Interviewer: The target is a CopG family transcriptional regulator from Cyanophyceae.

Target sequence: MKQSTKNALNRAYVSLQRIVNELYREVDKAVDNGDYADVSLLEARAERLFEEAEAIIVVIAEQENGR

Starting binder: SAAMERSLRRFKRIHRFTSALLLAGGATNKARKLKRAFDRIEPKMEAAINAPAITYREDYRARRRVHDLFKEGWDVALYLFVRIDEPDTADDDN

In silico complex, binder last:
Amino acid sequence: MKQSTKNALNRAYVSLQRIVNELYREVDKAVDNGDYADVSLLEARAERLFEEAEAIIVVIAEQENGR
Amino acid sequence: SAAMERSLRRFKRIHRFTSALLLAGGATNKARKLKRAFDRIEPKMEAAINAPAITYREDYRARRRVHDLFKEGWDVALYLFVRIDEPDTADDDN
């Protein structure tokens, strides 16, 4: 894997985690306000994006070890 | 809860997978560093999962704690796999 591709994937991971963290801040607010439908909506979206960030780690690990 | 138990199992499986890849690539020092991080994080995840959670807020706090710990493990793994600014050096605490 080219170094530029690895750098791009690294930045994508960091950016996704930033967005996930921001969504969890909104989840915190929704919990505090008792807006439980909003908690469910926001948490589901945050977890979806977290799974995509997780997939980036797996891709990097496979490419660094693979042929 | 069942969801948090699944997250812990996924965390352990992924640790096993990434550690095996590091070892196969000859990065034994990085594999050791990953193991140390996961050994510190896993008991904290178990504690969060086993904590009593009666109210909605308590249950949310546990889910959030598990997520934050999972993310911490991934941040370490990313650092070790990308190898930005750090060679695979021998551990100096022997």

Designer: Every structure and binding outcome here is a computed prediction, not a measurement.

Interviewer: The binder's Gly25 makes a backbone hydrogen bond to target Asn65. What's the predicted effect of Gly25Asn on binding?

Designer: Negative, strongly. No reliable bound arrangement emerges, so contacts can't explain why. The starting binder remains the reference, the best design so far, on which each variant is built.

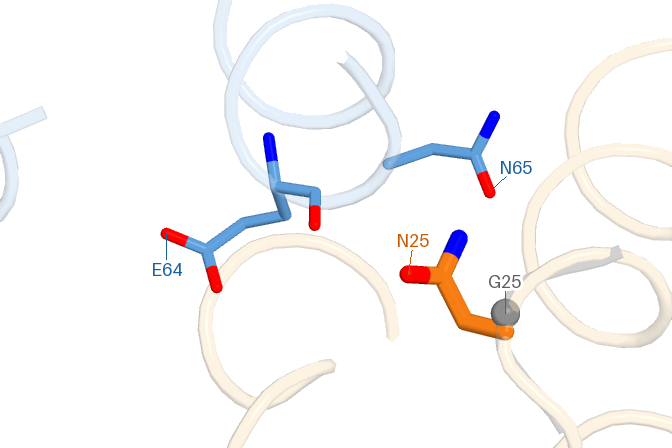
Gly25Asn laid onto the reference pose near target Glu64 and Asn65, with the old side chain gray, the new one orange and target residues blue. Dashes in these pictures mark polar contacts in a single prediction; the text counts only contacts that most of the models share.

Interviewer: Binder Arg10 lies against target Glu54 and forms a salt bridge with it. Does Arg10Val improve affinity?

Designer: No, predicted affinity drops sharply, and the binder's placement becomes uncertain. Valine is short and uncharged, so losing the salt bridge is a plausible cause.

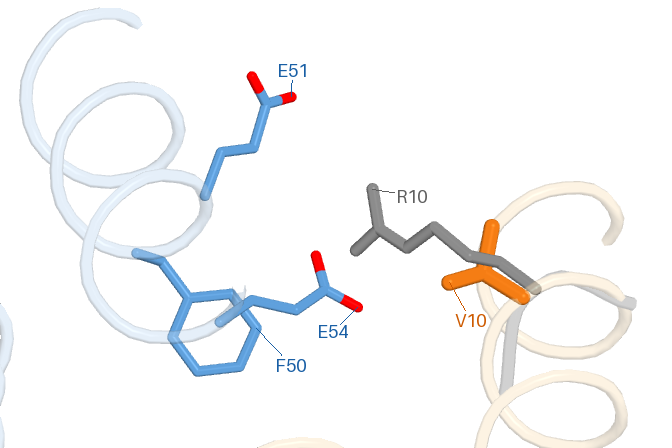
Arg10Val laid onto the reference pose, with target Phe50, Glu51 and Glu54.

Interviewer: Consider Arg63Asn with Leu78Ile. The arginine pairs with target Glu43, and the leucine touches target Tyr13 and Ile57. Does this raise, lower or preserve binding?

Designer: It greatly lowers predicted binding, leaving no dependable pose. The lost charge or the altered branching could be responsible.

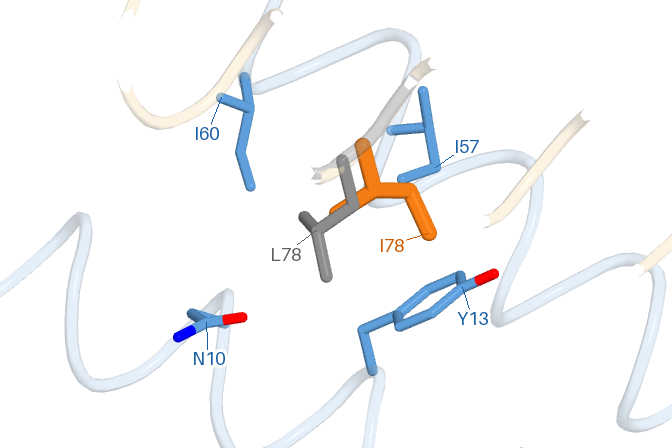
Leu78Ile laid onto the reference pose, with target Asn10, Tyr13, Ile57 and Ile60.

Interviewer: His67, on binder helix 3, rests against target Tyr24 and Phe50. Would His67Trp be preferred over the reference?

Designer: No, neither is predicted to bind better, so histidine stays. Tryptophan keeps target Tyr24 and trades Phe50 for Val20, perhaps an even exchange.

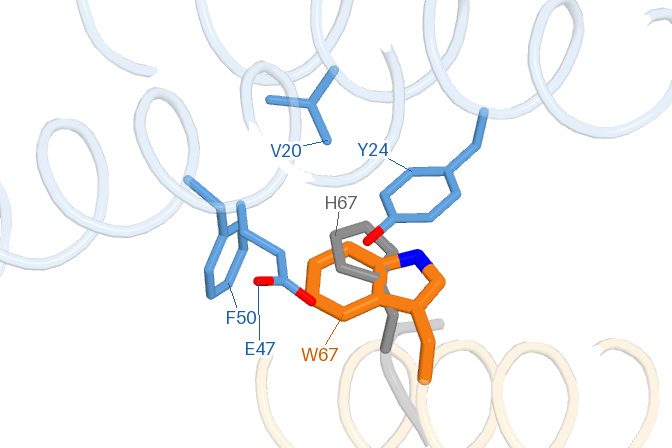
His67Trp with target Val20, Tyr24, Glu47 and Phe50.

Interviewer: Any benefit from Leu21Ala with Arg63Lys? The leucine touches target Ala61 and Asn65, while the arginine bridges to target Glu43.

Designer: None; the pair is a predicted liability. The pose shifts, alanine only grazes target Glu64 and Asn65, and lysine pairs with target Glu43 and Glu47. This variant can't separate their effects.

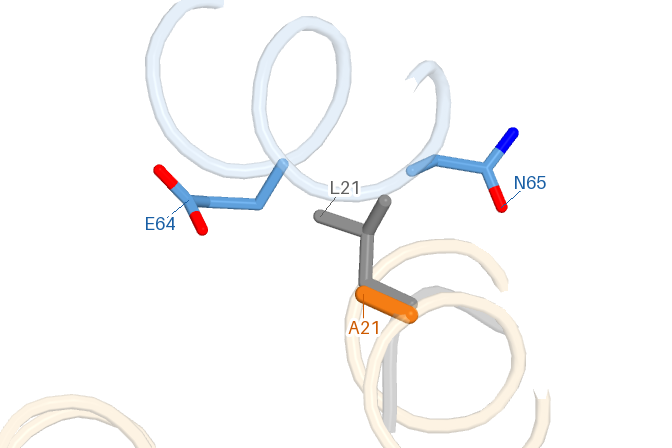
Leu21Ala near target Glu64 and Asn65, with the old binder laid onto the new pose.

Interviewer: Binder Tyr56 touches target Tyr36 and Val39. Binder Tyr60 contacts target Val27 and Val31 and hydrogen-bonds to Asp28. What's the effect of Tyr56Leu with Tyr60Ile?

Designer: Strongly negative in the prediction, with no trustworthy pose. Smaller aliphatic side chains may fail to cover the surface that one or both rings occupy.

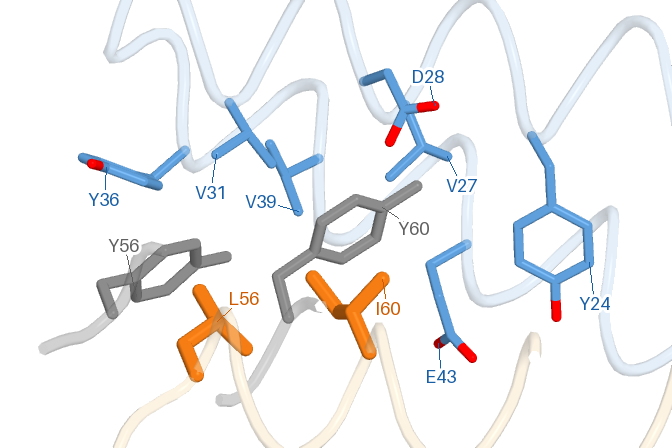
Tyr56Leu and Tyr60Ile with target Val27, Asp28, Val31, Tyr36 and Val39.

Interviewer: Does Arg63Lys alone, at the salt bridge to target Glu43, improve affinity?

Designer: No, computed affinity falls steeply, and the binder has no clear placement. Charge alone seems insufficient; arginine's reach and forked hydrogen-bonding group may matter. The milder loss alongside Leu21Ala suggests that context matters too.

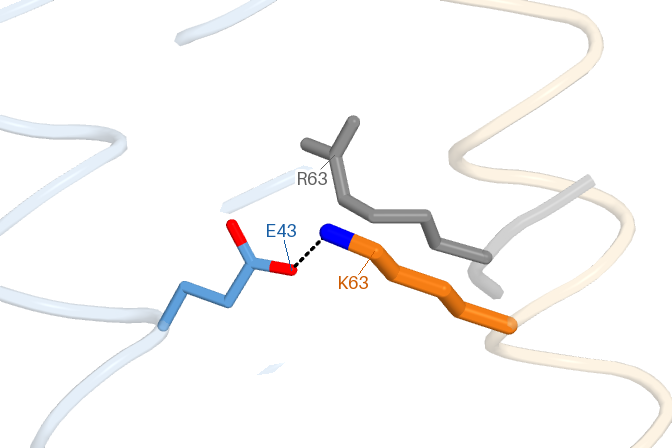
Arg63Lys with target Glu43.

Interviewer: Consider Phe81Leu on helix 3, where the ring touches target Ala61. Is binding raised, lowered or preserved?

Designer: Raised greatly, by prediction, and this becomes the reference. Leucine contacts both Ile60 and Ala61 of the target, while binder Ile14 and Phe17 change partners. The smaller, branched side chain probably fits this nonpolar patch better.

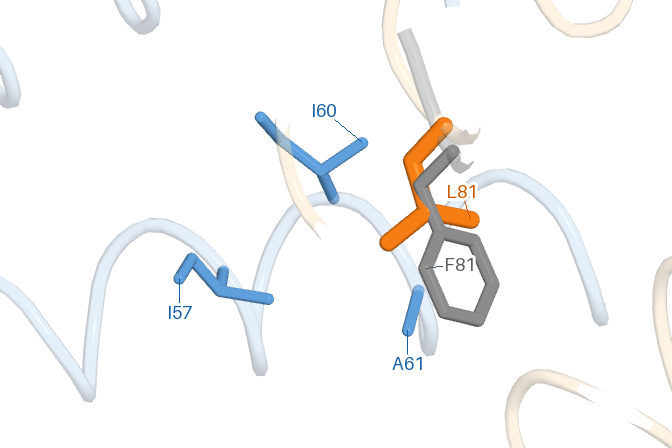
Phe81Leu with target Ile57, Ile60 and Ala61.

Interviewer: Thr18, on binder helix 1, only brushes target Ala61. Would Thr18Trp be preferred?

Designer: No, the reference is predicted to bind better. Tryptophan reaches target Ile57 and Ala61, but binder Ile14, Phe17 and Asp75 lose contacts. Its bulk may disturb the surrounding fit.

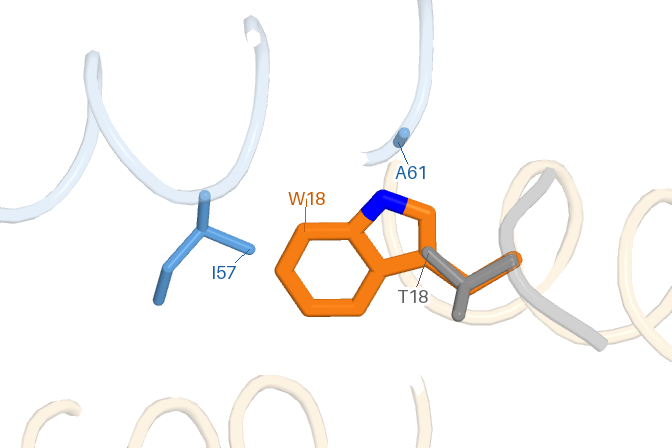
Thr18Trp with target Ile57 and Ala61.

Interviewer: Any benefit from Arg10Glu with Tyr60Met? The arginine pairs with target Glu54, and the tyrosine meets target Val27, Asp28 and Val31.

Designer: None; they're a large predicted liability. Glutamate finds no stable partner, plausibly repelled by target Glu54. Methionine touches target Val31 and Val39, without the hydrogen bond. Either edit could contribute.

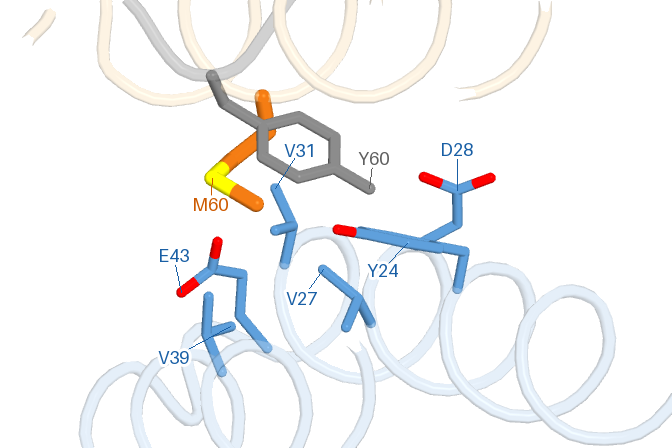
Tyr60Met with target Val27, Asp28, Val31 and Val39.

Interviewer: What's the effect of Tyr60Arg alone, replacing that same ring?

Designer: Very negative for modelled binding, with no convincing pose. Although target Asp28 offers an opposite charge, the neighboring valines probably favor a ring over a charged chain.

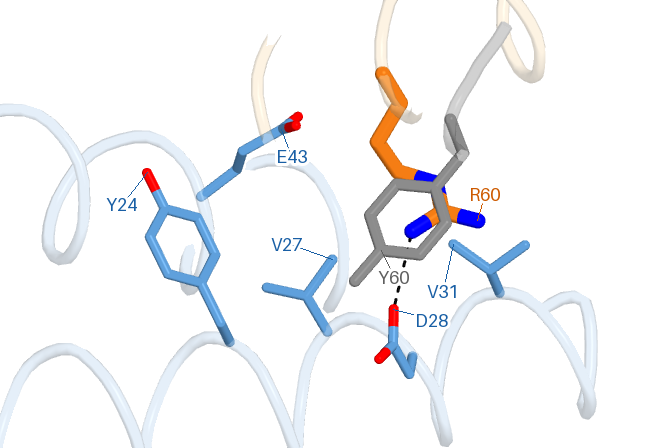
Tyr60Arg with target Val27, Asp28 and Val31.

Interviewer: Binder Leu78 now touches target Asn10, Tyr13 and Ile57, and Ile84, in a binder loop, touches target Glu64. Does Leu78Val with Ile84Trp improve affinity?

Designer: No, predicted affinity drops. Valine keeps target Tyr13 and Ile57 but misses Asn10, and tryptophan makes no lasting contact. Thinner packing at either site could explain it.

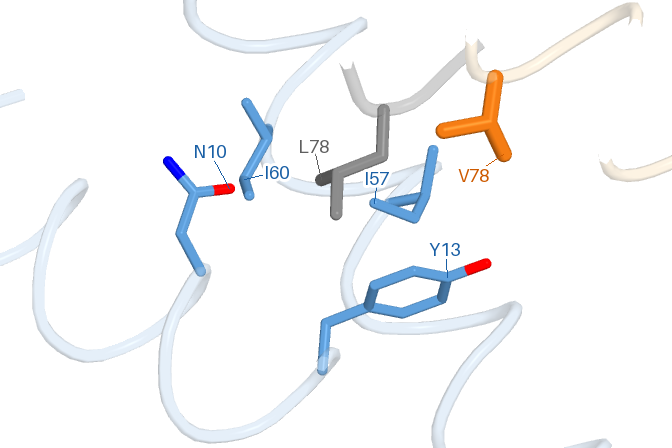
Leu78Val with target Asn10, Tyr13, Ile57 and Ile60.

Interviewer: Consider His67Leu, at the contact with target Tyr24 and Phe50. Does it raise, lower or preserve binding?

Designer: It lowers predicted binding. Leucine touches both rings, though binder Asp75 loses its backbone hydrogen bond to target Tyr13. Since tryptophan is tolerated here, a flat ring capable of hydrogen bonding may suit the site.

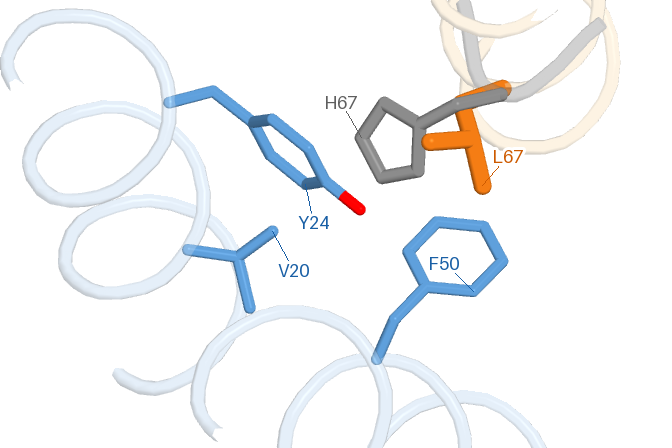
His67Leu with target Val20, Tyr24 and Phe50.

Interviewer: Binder Leu21 now sits against target Glu64 and Asn65. Would Leu21Ala alone be preferred?

Designer: Yes, it's predicted to bind better and becomes the reference. Alanine nestles against target Ala61 and Asn65, while binder Arg10 and Ile14 gain packing with target Glu54. A small side chain may let helix 1 settle better. Unlike the earlier variant with this alanine, this one keeps binder Arg63 and carries Leu81.

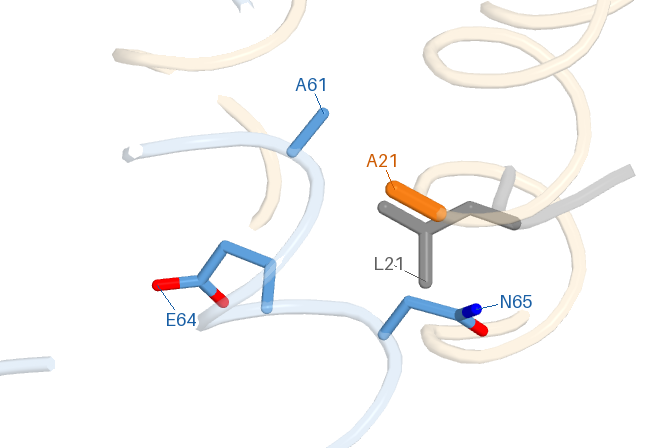
Leu21Ala with target Ala61, Glu64 and Asn65.

Interviewer: Any benefit from Gly25Asn with Trp74Leu? The glycine now has no consistent partner, and the tryptophan touches target Phe50, Glu54 and Ile57.

Designer: Yes, a predicted benefit, and both edits join the reference. Asparagine hydrogen-bonds to target Arg67 and the backbone of Glu64. Leucine keeps tryptophan's partners and adds target Tyr13. Neither can take sole credit, and Gly25Asn fares badly in the starting binder, so its effect probably depends on its surroundings.

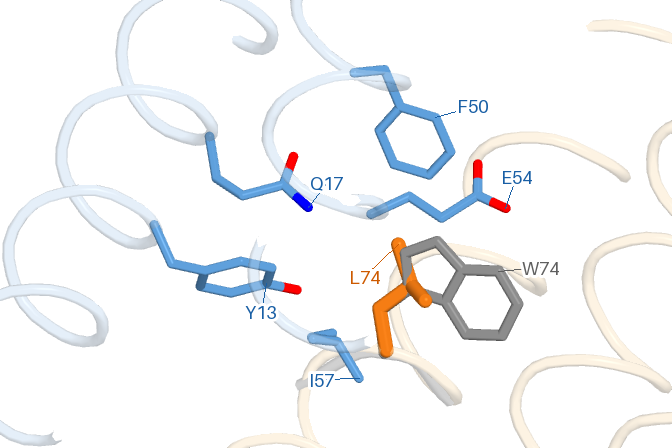
Trp74Leu with target Tyr13, Phe50, Glu54 and Ile57.

Interviewer: Binder Ile14 contacts target Glu54 and Ile57. What's the predicted effect of Ile14Asn?

Designer: Neutral, so isoleucine stays. Asparagine only skims target Ile57 and Val58, while binder Phe70 picks up target Glu54. The isoleucine's packing appears dispensable.

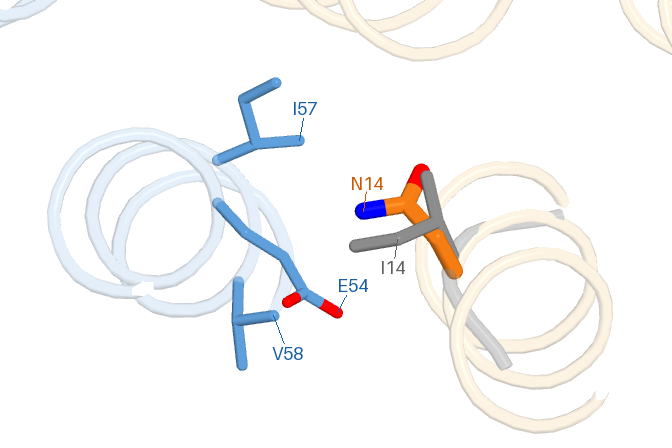
Ile14Asn with target Glu54, Ile57 and Val58.

Interviewer: Does Tyr60Phe improve affinity? The tyrosine still touches target Val27 and Val31 and hydrogen-bonds to Asp28.

Designer: No, predicted affinity holds steady, and the reference stands. Phenylalanine keeps both valines without the hydrogen bond, suggesting that the ring matters more than the hydroxyl.

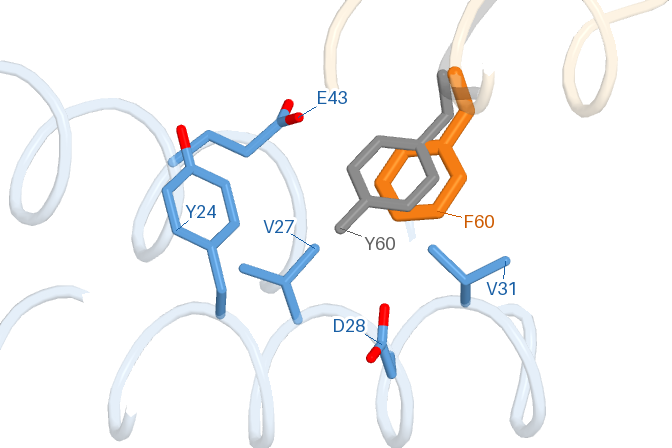
Tyr60Phe with target Val27, Asp28 and Val31.

Interviewer: Consider Asp75His with Asp85Gln. Binder Asp75 hydrogen-bonds to target Tyr13. Binder Asp85 pairs with target Lys6 and Arg67, near the like-charged Glu64. What happens to binding?

Designer: It's preserved in the prediction, and neither edit is kept. Histidine hydrogen-bonds to target Tyr13 and leans on it and Gln17, while glutamine gives up the salt bridges. Added packing and reduced repulsion may offset that loss.

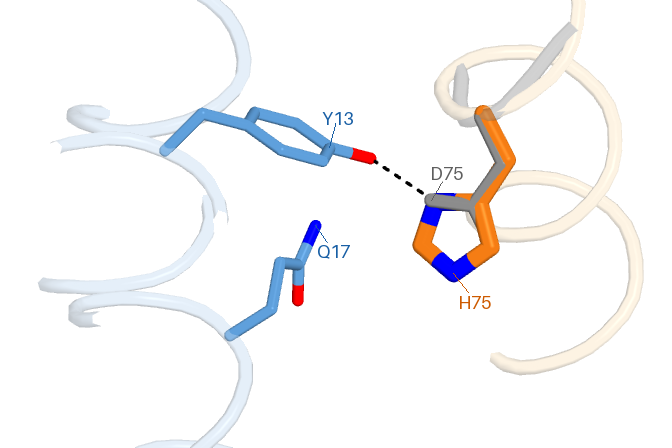
Asp75His with target Tyr13 and Gln17.

Interviewer: Binder Leu74 touches target Tyr13, Phe50, Glu54 and Ile57. Would Leu74Met be preferred?

Designer: No, neither is expected to bind better, so leucine stays. Methionine keeps those partners and adds target Ala53, while polar links to target Glu54 and Arg67 disappear elsewhere. The site seems to accept either nonpolar chain.

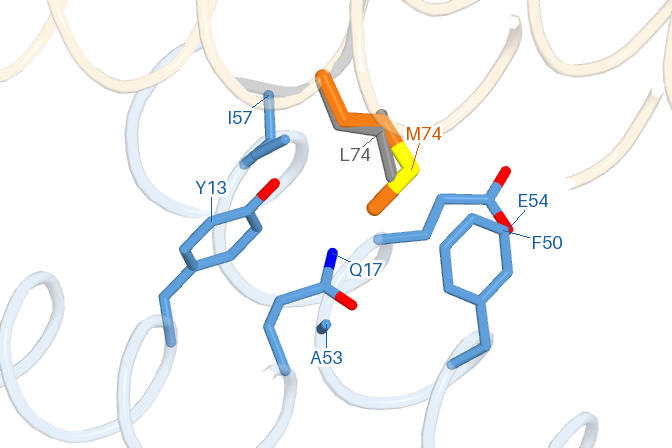
Leu74Met with target Tyr13, Phe50, Ala53, Glu54 and Ile57.

Interviewer: Which design comes out best overall?

Designer: The one carrying Leu21Ala, Gly25Asn, Trp74Leu and Phe81Leu. It's predicted to bind far better than the start, with a confidently modelled interface.

Final sequence: SAAMERSLRRFKRIHRFTSAALLANGATNKARKLKRAFDRIEPKMEAAINAPAITYREDYRARRRVHDLFKEGLDVALYLLVRIDEPDTADDDN

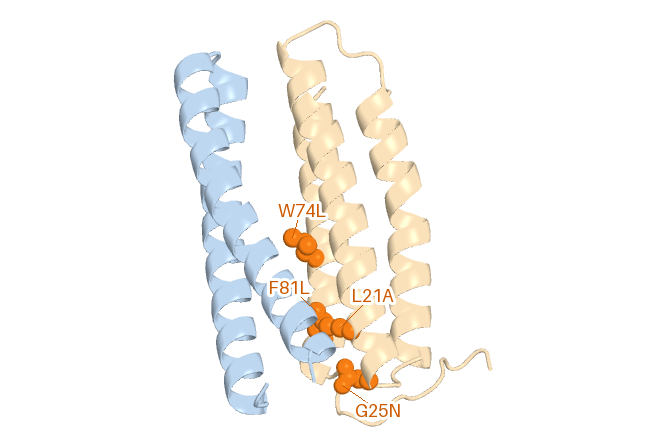
The final complex, with the target pale blue, the binder pale orange and side chains that differ from the start as orange spheres.

Interviewer: What does this target want from a binder?

Designer: The predictions favor nonpolar packing along helix 3, supported by arginines at binder positions 10 and 63 facing target Glu54 and Glu43. They favor an aromatic ring at binder position 60 against target Val27 and Val31, histidine or tryptophan at binder position 67, and leucine at 81 against target Ile60 and Ala61. Alanine suits binder position 21, and leucine or methionine serves at 74. The binder's Asn25, Tyr56, Leu78 and Ile84 also belong to the favored interface, though support for them comes only from paired edits.

The predictions disfavor replacing those arginines, even with lysine at 63, and putting arginine at binder position 60, leucine at 67 or tryptophan at 18. Around target Ala61, they consistently prefer the smaller side chains tried.